# A minibinder against a Nocardia DUF6968 protein, mutant by mutant

We began with a 93-residue minibinder that laid its second helix across a strand and a helix of its target, a DUF6968 domain-containing protein from Nocardia. All structures and binding outcomes here were predicted by a model, so experiments might tell a different story.

The starting binder: PVLEFKPPLDVPVIARAEGNIVTFEFQTAEQAKEHAKPIKKRVKEAGVKIKVRVDGNKIVGETEGGEPISLALFKKMLNILAEAEETLKKKRQ

The target: MVPTACSLALADLHASRHRVAGMTTWELGEPVATRELRKGENSVTVVFGKPQQAEGGGYYCPVRVDGIEADPTTRAIFGMDSVQALIEAMSFAGRVLEATGEYTFEGGPDLGFPRG

Predicted starting complex, target first:
């Protein structure tokens, strides 16, 4: 027998939720690392929140990019432990930002995030 | 085990895992179709052994060997979905 109802309720409670206009958002929490980038003349900050335990096991690392949109979305990037979640979040930021070619770090196109 | 999660994306989506199947259920078939390409691309790039198809308003991933979706694999698929949504967000801008 599959305890589907219990699994569903646990997963729902596990995802920290803020319901605004039908959207689910994550809170960044305590920032633990940042990286300053440039998009042309604009300053852009990549912010990583403290990895937190996820219900159901493992960790997630909140990540947000400030300075592009007025109301940036915080993403939650998962790993099996806090180190993996942090590394995965940094790799995520690198892949999505480098793909555009619009950003520089210290004047160059290599944004310096882990590859993976 | 049955896993369900509503990731924080720009569109409502429900992620589920049961047996060897992971699904992403969207509100519309158009949303599922739109997300399928970046998801398939990232699955291939990351070497994830999941076959991905679209079924109506769902994206369905099956393990190639029929093995159950592990928690680690489920989390990897959630990260792939987040990246796909970020890719699509840039195209809308």
């Amino acid at each position: 027998m599959v305890p589907t109802a219990c699994s569903l309720a646990l997963a729902d409670l596990h995802a920290s939720r803020h319901r605004v206009a039908g959207m689910t958002t994550w809170e960044l929490g305590e920032p633990v690392a940042t990286r300053e980038l440039r998009k042309g003349e604009n300053s852009v900050t990549v912010v990583f929140g403290k990895p937190q335990q996820a219900e159901g096991g493992g960790y997630y690392c909140p990540v947000r990019v400030d300075g592009i949109e007025a109301d940036p979305t915080t993403r939650a990037i998962f790993g099996m432990d806090s180190v993996q979640a942090l590394i995965e979040a940094m790799s995520f930021a690198g892949r999505v930002l480098e793909a555009t070619g619009e950003y520089t770090f210290e004047g160059g196109p290599d944004l310096g995030f882990p590859r993976g | 085990p049955v896993l369900e999660f509503k990731p924080p994306l720009d569109v409502p989506v429900i992620a589920r895992a049961e047996g060897n199947i992971v699904t992403f259920e969207f509100q519309t078939a158009e949303q599922a179709k739109e997300h399928a390409k970046p998801i398939k691309k990232r699955v291939k790039e990351a070497g994830v052994k999941i076959k991905v198809r679209v079924d109506g308003n769902k994206i369905v991933g099956e393990t190639e060997g029929g093995e159950p979706i592990s928690l680690a694999l489920f989390k990897k698929m959630l990260n792939i979905l987040a990246e796909a949504e970020e890719t699509l967000k840039k195209k809308r801008q």

At one end of that second helix, binder residues L71, A72, K75 and L78 gathered around the target's F78 and M80. In the middle, the binder's N79 met the target strand. Farther along, its E83, E86 and K90 lay against the target helix carrying F92, R95, V96 and T100. Off to the side, the binder's F5 and P8 rested on target W26.

This design was our first incumbent, meaning the best so far. Each mutant was built on the incumbent and compared with it, and every mutation was in the binder.

## N79W

The binder's N79 sat against target I77 and F78 and hydrogen-bonded to the F78 backbone. With N79W, predicted binding came out far weaker than for the incumbent.

The mutant could not be placed on the target with confidence. A small amide is well suited to pairing with an exposed strand backbone, and the bulky indole probably gave up that bond while crowding the site.

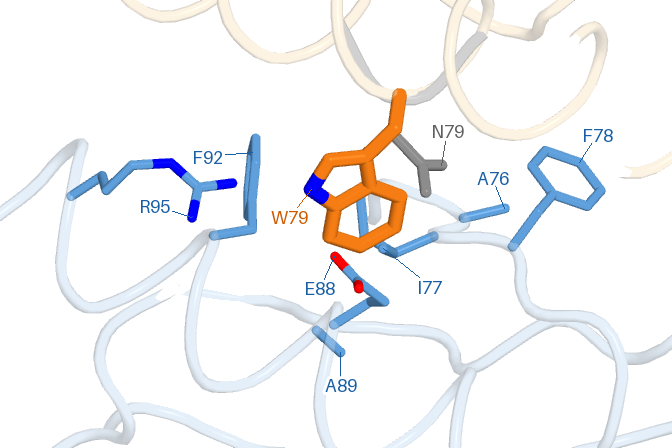
N79W overlaid on the incumbent's pose near target I77, F78 and F92, with the old side chain gray, the new one orange and target residues blue. Each close-up shows one of several predicted models, with close polar atoms joined by dashes; the text goes by what most predictions agree on, which may be fewer bonds.

## A72Y + A82Y

Next, two alanines on the second helix became tyrosines. A72 had touched target M80, while A82 only grazed target I77 and F92. What A72Y + A82Y did, basically, was reduce predicted binding.

Y72 reached target F78 as well as M80, but Y82 still only skimmed the surface. The binder shifted, separating its F5 from target F78, its L71 from target M80 and its D10 from a salt bridge with target R75. The added bulk may have levered it away from those contacts, though we could not blame either tyrosine alone.

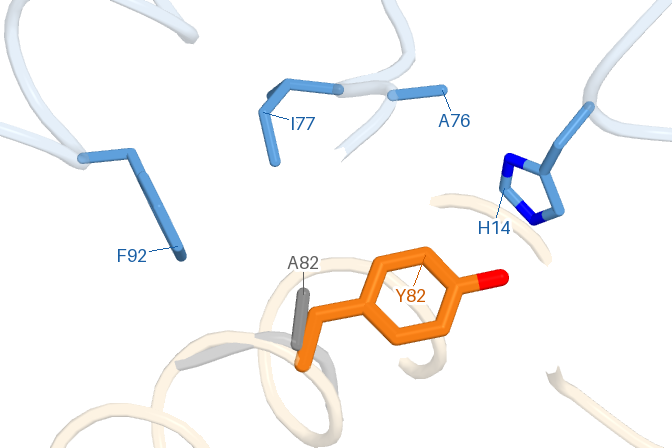
A82Y beside target A76, I77 and F92.

## V2D

V2, in a loop at the binder's N-terminus, just brushed target S7. Carrying V2D, the binder was predicted to attach much less firmly.

No reliable pose emerged, and so faint a contact did not explain so large a loss.

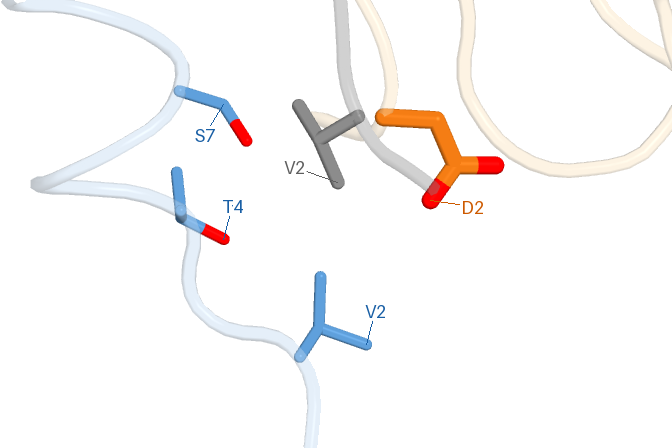
V2D overlaid on the incumbent's pose, near the target's own V2, T4 and S7.

## E4Q

On the binder's first strand, E4 lay close to another negative charge, target D12. Glutamine offered nearly the same shape without the charge. Against the incumbent, E4Q was far weaker in predicted binding.

The binder's placement became uncertain. Removing a repulsion would ordinarily help, so the local contact gave us no explanation.

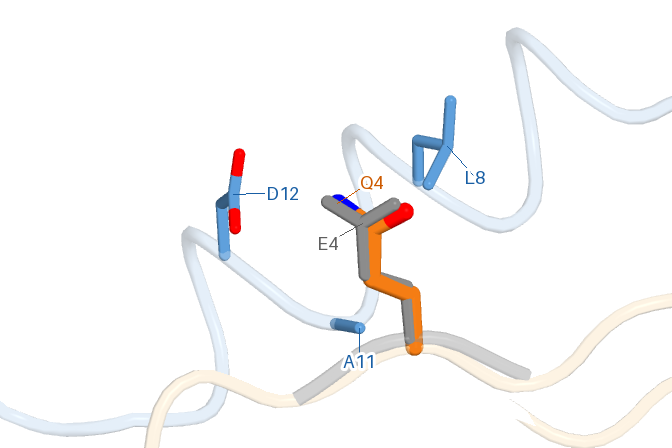
E4Q superimposed on the incumbent's pose, with target L8, A11 and D12.

## R42K + L71F

R42, on the binder's first helix, leaned on target R95 despite their like charges and hydrogen-bonded to the backbone of target G116. The binder's L71 rested on target M80. With R42K + L71F, computed binding came out far below the incumbent's.

There was no trustworthy pose to inspect. Lysine lacks arginine's flat, hydrogen-bonding guanidinium group, and phenylalanine needs more room than leucine. Either difference could have mattered.

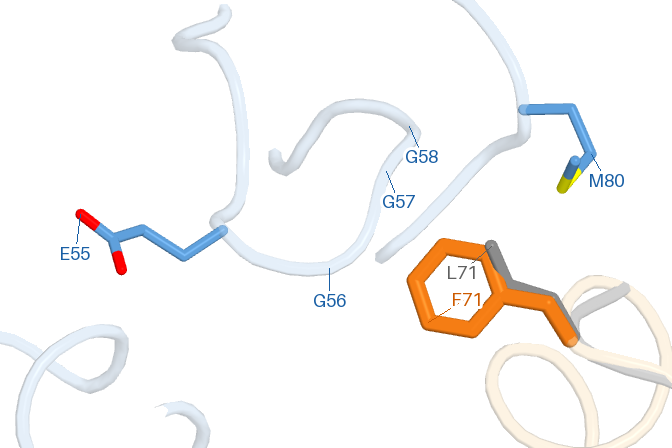
L71F overlaid on the incumbent's pose, beside target G56, G57 and M80.

## E4M

We returned to E4, the binder's glutamate near target D12, this time with a flexible, nonpolar replacement. What E4M did was sharply reduce predicted binding.

Again the complex could not be modelled confidently. Polar and nonpolar substitutes had now both lost, which suggested that the glutamate had some role its contacts did not reveal.

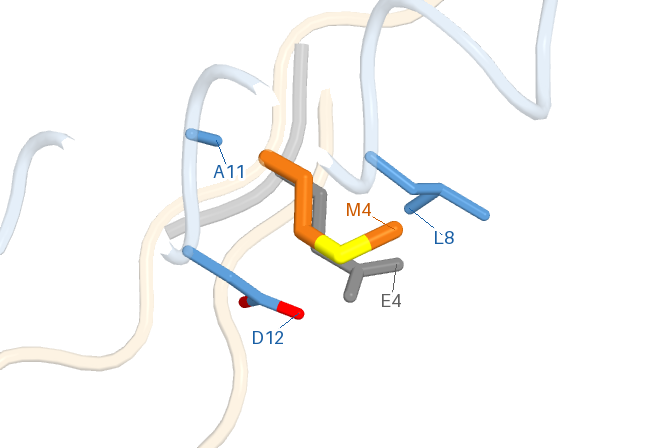
E4M laid onto the incumbent's pose, near target L8, A11 and D12.

## E4P + P8S

This mutant put proline in place of E4, near target D12, and serine in place of P8, whose ring lay on target W26. Carrying E4P + P8S, the binder was expected to hold on far less firmly.

It found no convincing position. Proline can disrupt a strand, and serine offers a tryptophan little nonpolar surface. But the other E4 mutations had been very costly by themselves, so we learned little about P8S.

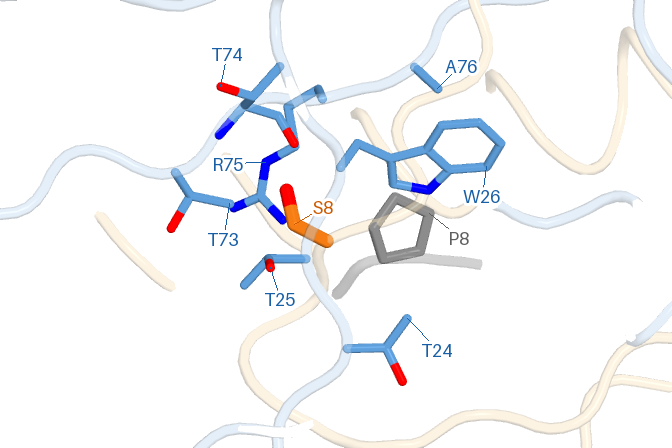
P8S overlaid on the incumbent's pose, with target W26, R75 and A76.

## A82L

Here the binder's A82, in glancing contact with target I77 and F92, was changed alone. A82L versus the incumbent, as predicted: far weaker.

The pose was too uncertain to read new contacts from. With the tyrosine pair also in mind, we might infer that this position had little spare room. Size could not be the whole story, though, since the mutant with the larger tyrosine had suffered less.

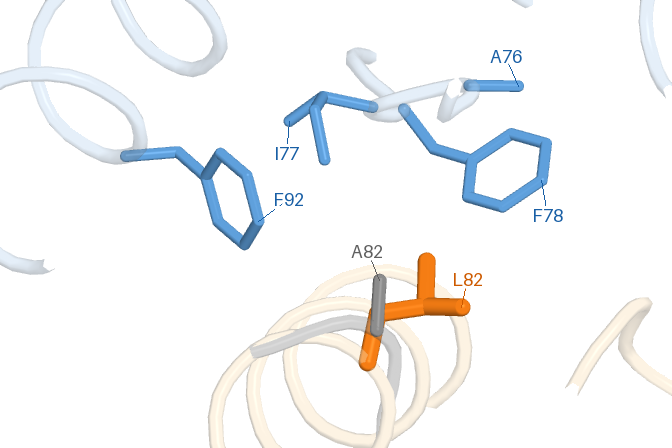
A82L among target A76, I77, F78 and F92.

## R42Q + K89L

Two positive charges came off the binder together. R42 had contacted target R95 and G116, while K89 formed a salt bridge with target E69 and lay near target R75. With R42Q + K89L, modelled binding came out much weaker than for the incumbent.

No dependable arrangement appeared. Losing the salt bridge or the arginine's contacts may have outweighed any relief from charge repulsion, but we could not separate the two mutations.

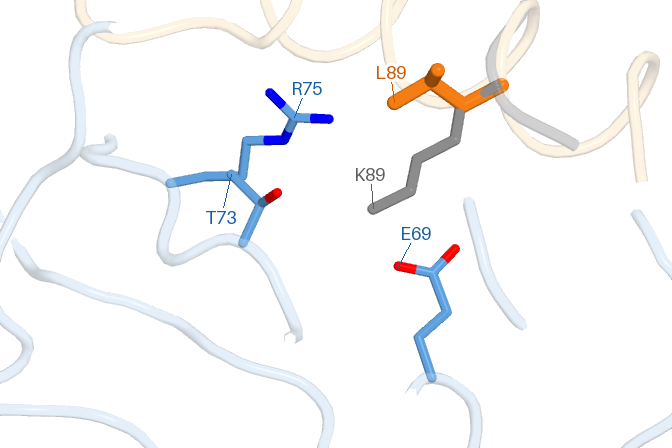
K89L superimposed on the incumbent's pose, near target E69, T73 and R75.

## N79Y

Tyrosine now replaced N79, the binder's link to the backbone of target F78. The basic effect of N79Y was to cut predicted binding severely.

As with tryptophan, the pose was unresolved. Tyrosine can form hydrogen bonds, but its hydroxyl sits at the far end of a rigid ring, probably too far out to stand in for the short amide.

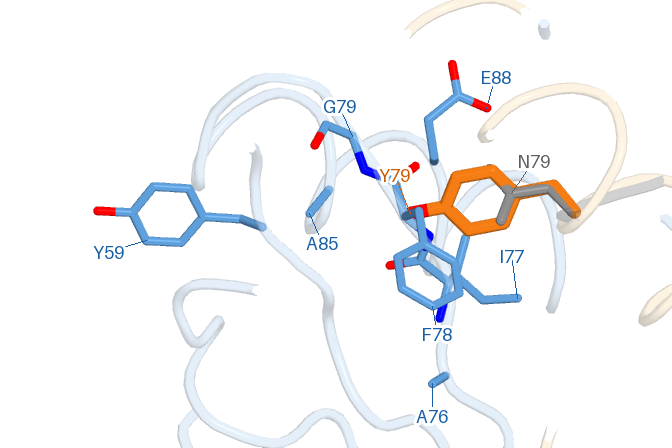
N79Y overlaid on the incumbent's pose, with target I77, F78, G79 and E88.

## K75L

The binder's K75 stretched across target F78 and M80 and hydrogen-bonded to the backbone of target G57. Carrying K75L, the binder was predicted to attach far more firmly, and this mutant became the incumbent.

The pose shifted, and L75 settled against F78, giving up both the hydrogen bond and the M80 contact. How could less contact be better? Lysine pays a price when its charge is partly withdrawn from water. Leucine could cover the aromatic ring without that cost, which likely mattered more than the lost bond.

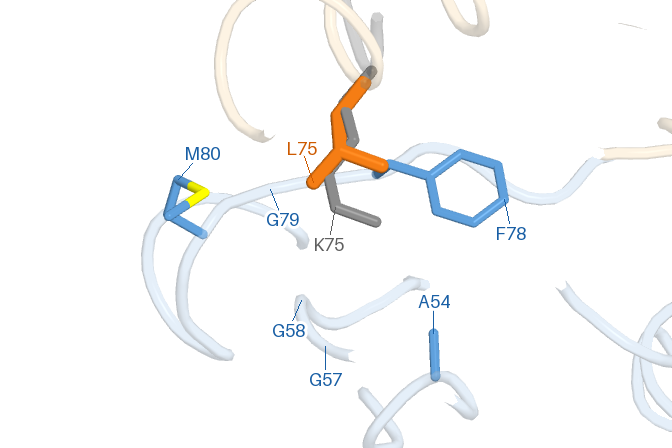
K75L beside target G57, F78 and M80.

## N79W, on the K75L background

With L75 in place, the binder's N79 still touched target I77 and F78 and kept its bond to the F78 backbone. Set against the new incumbent, N79W was far weaker in predicted binding.

Once more, no credible pose formed. Even a better binder could not absorb this mutation, strengthening the inference that the site needed a compact hydrogen-bonding group.

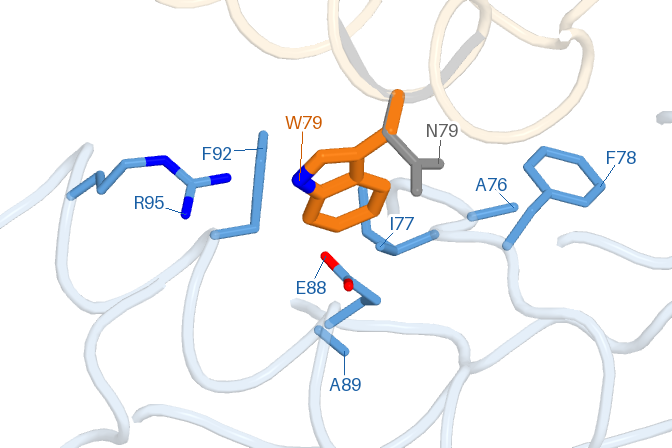
N79W laid onto the K75L design's pose, near target I77, F78 and F92.

## F5M

In the incumbent, F5 on the binder's first strand nestled against target L10, W26 and F78. With F5M, predicted binding came out stronger, and we carried it forward alongside K75L.

Of those partners, M5 kept only F78. The binder moved again, bringing its L75 onto target M80 and breaking a hydrogen bond between its K89 and target T73. Perhaps the flexible methionine let the binder seat itself better than the rigid ring had allowed.

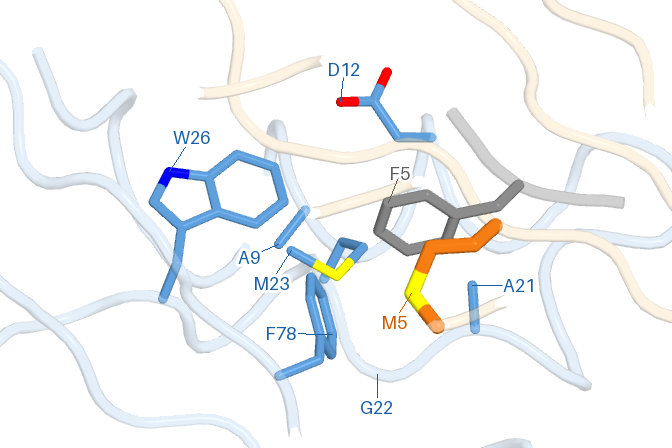
F5M with target M23, W26 and F78.

## E86S + K90L

Toward the end of the second helix, E86 made a salt bridge with target R75 while lying over target F92 and V96. The binder's K90 touched target T100. What E86S + K90L did was boost predicted binding, so both joined the incumbent.

S86 hydrogen-bonded to R75 and stayed against F92 and V96, while L90 covered V96 as well as T100. Nearby, the binder's E85 took over the salt bridge to R75, and its E83 gained contact with V96. On the other hand, binder L75 left target M80, and binder D10 came near the like charge of target E69.

This largely nonpolar face of the target helix plausibly preferred uncharged neighbors, although the credit belonged to the pair.

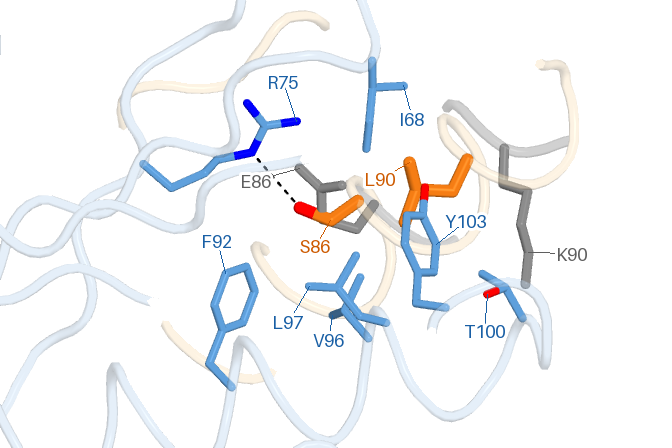
E86S + K90L facing target R75, F92, V96 and T100.

## K89N

The binder's K89 still lay between an attraction to target E69 and a repulsion from target R75. Carrying K89N, the binder was predicted to attach less firmly, so the lysine stayed.

N89 lost the salt bridge and scarcely reached R75. The pose also shifted, and the binder's M5 and P8, both resting on target W26 in this incumbent, came away from it. The long, charged lysine seemed to help hold the binder in register, a reading consistent with the earlier loss for R42Q + K89L.

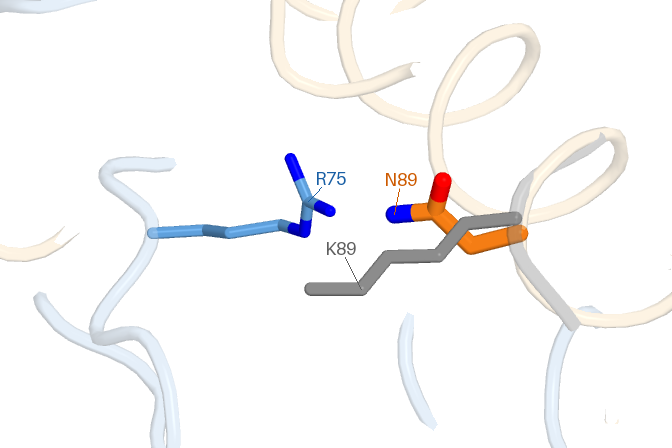
K89N near target R75, with the old binder laid onto the new pose.

## S86V

The binder's S86 hydrogen-bonded to target R75 and touched target F92 and V96. S86V versus the incumbent: about equivalent in predicted binding. We kept the serine.

V86 lay against the same residues without the hydrogen bond. Extra nonpolar contact may have made up for it, suggesting that either small, uncharged side chain could serve.

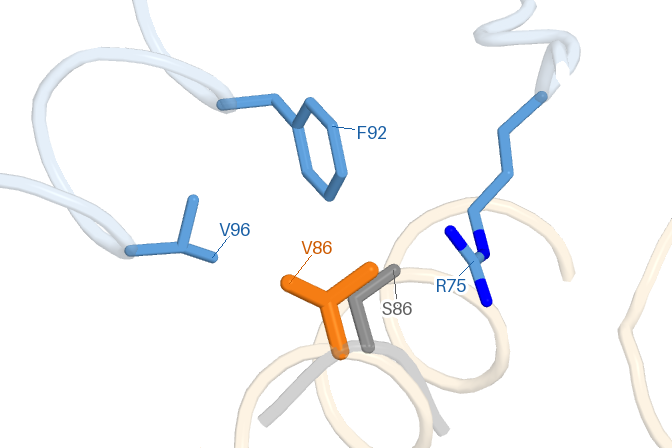
S86V beside target R75, F92 and V96, with the old binder laid onto the new pose.

## K75L + F5M + E86S + K90L

The best design overall carried these four mutations. Its predicted binding was far stronger than the starting design's, and its interface was modelled with confidence.

Its sequence: PVLEMKPPLDVPVIARAEGNIVTFEFQTAEQAKEHAKPIKKRVKEAGVKIKVRVDGNKIVGETEGGEPISLALFLKMLNILAEAESTLKLKRQ

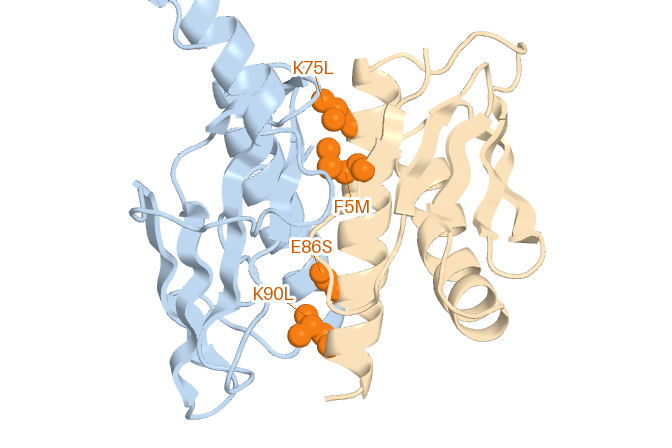
The whole final complex, with the target pale blue, the binder pale orange and the side chains changed by F5M + K75L + E86S + K90L as orange spheres.

So what did this target want? Around its F78 and M80, the predictions favored nonpolar side chains of modest size, above all leucine at binder position 75, accompanied by L71, A72 and L78. Methionine was preferred to phenylalanine at binder position 5, where it joined P8 against target W26. At the center, they favored keeping N79 for its hydrogen bond to the target backbone.

Along the target's F92, V96 and T100, the favored combination was serine or valine at binder position 86 with leucine at 90. Charges fitted where they had partners: binder K89 with target E69, binder E83 with target R95, and binder D10 and E85 with target R75. Of these, only K89 was tested.

The predictions argued against aromatic rings at binder position 79, lysine at 75, added bulk at 82 and loss of the charge at 89. They also favored leaving the binder's V2 and E4 alone, for reasons the contacts did not show. Its P8, R42, L71 and A72 were changed only in losing pairs, so their individual preferences remained open, and keeping them was the cautious choice.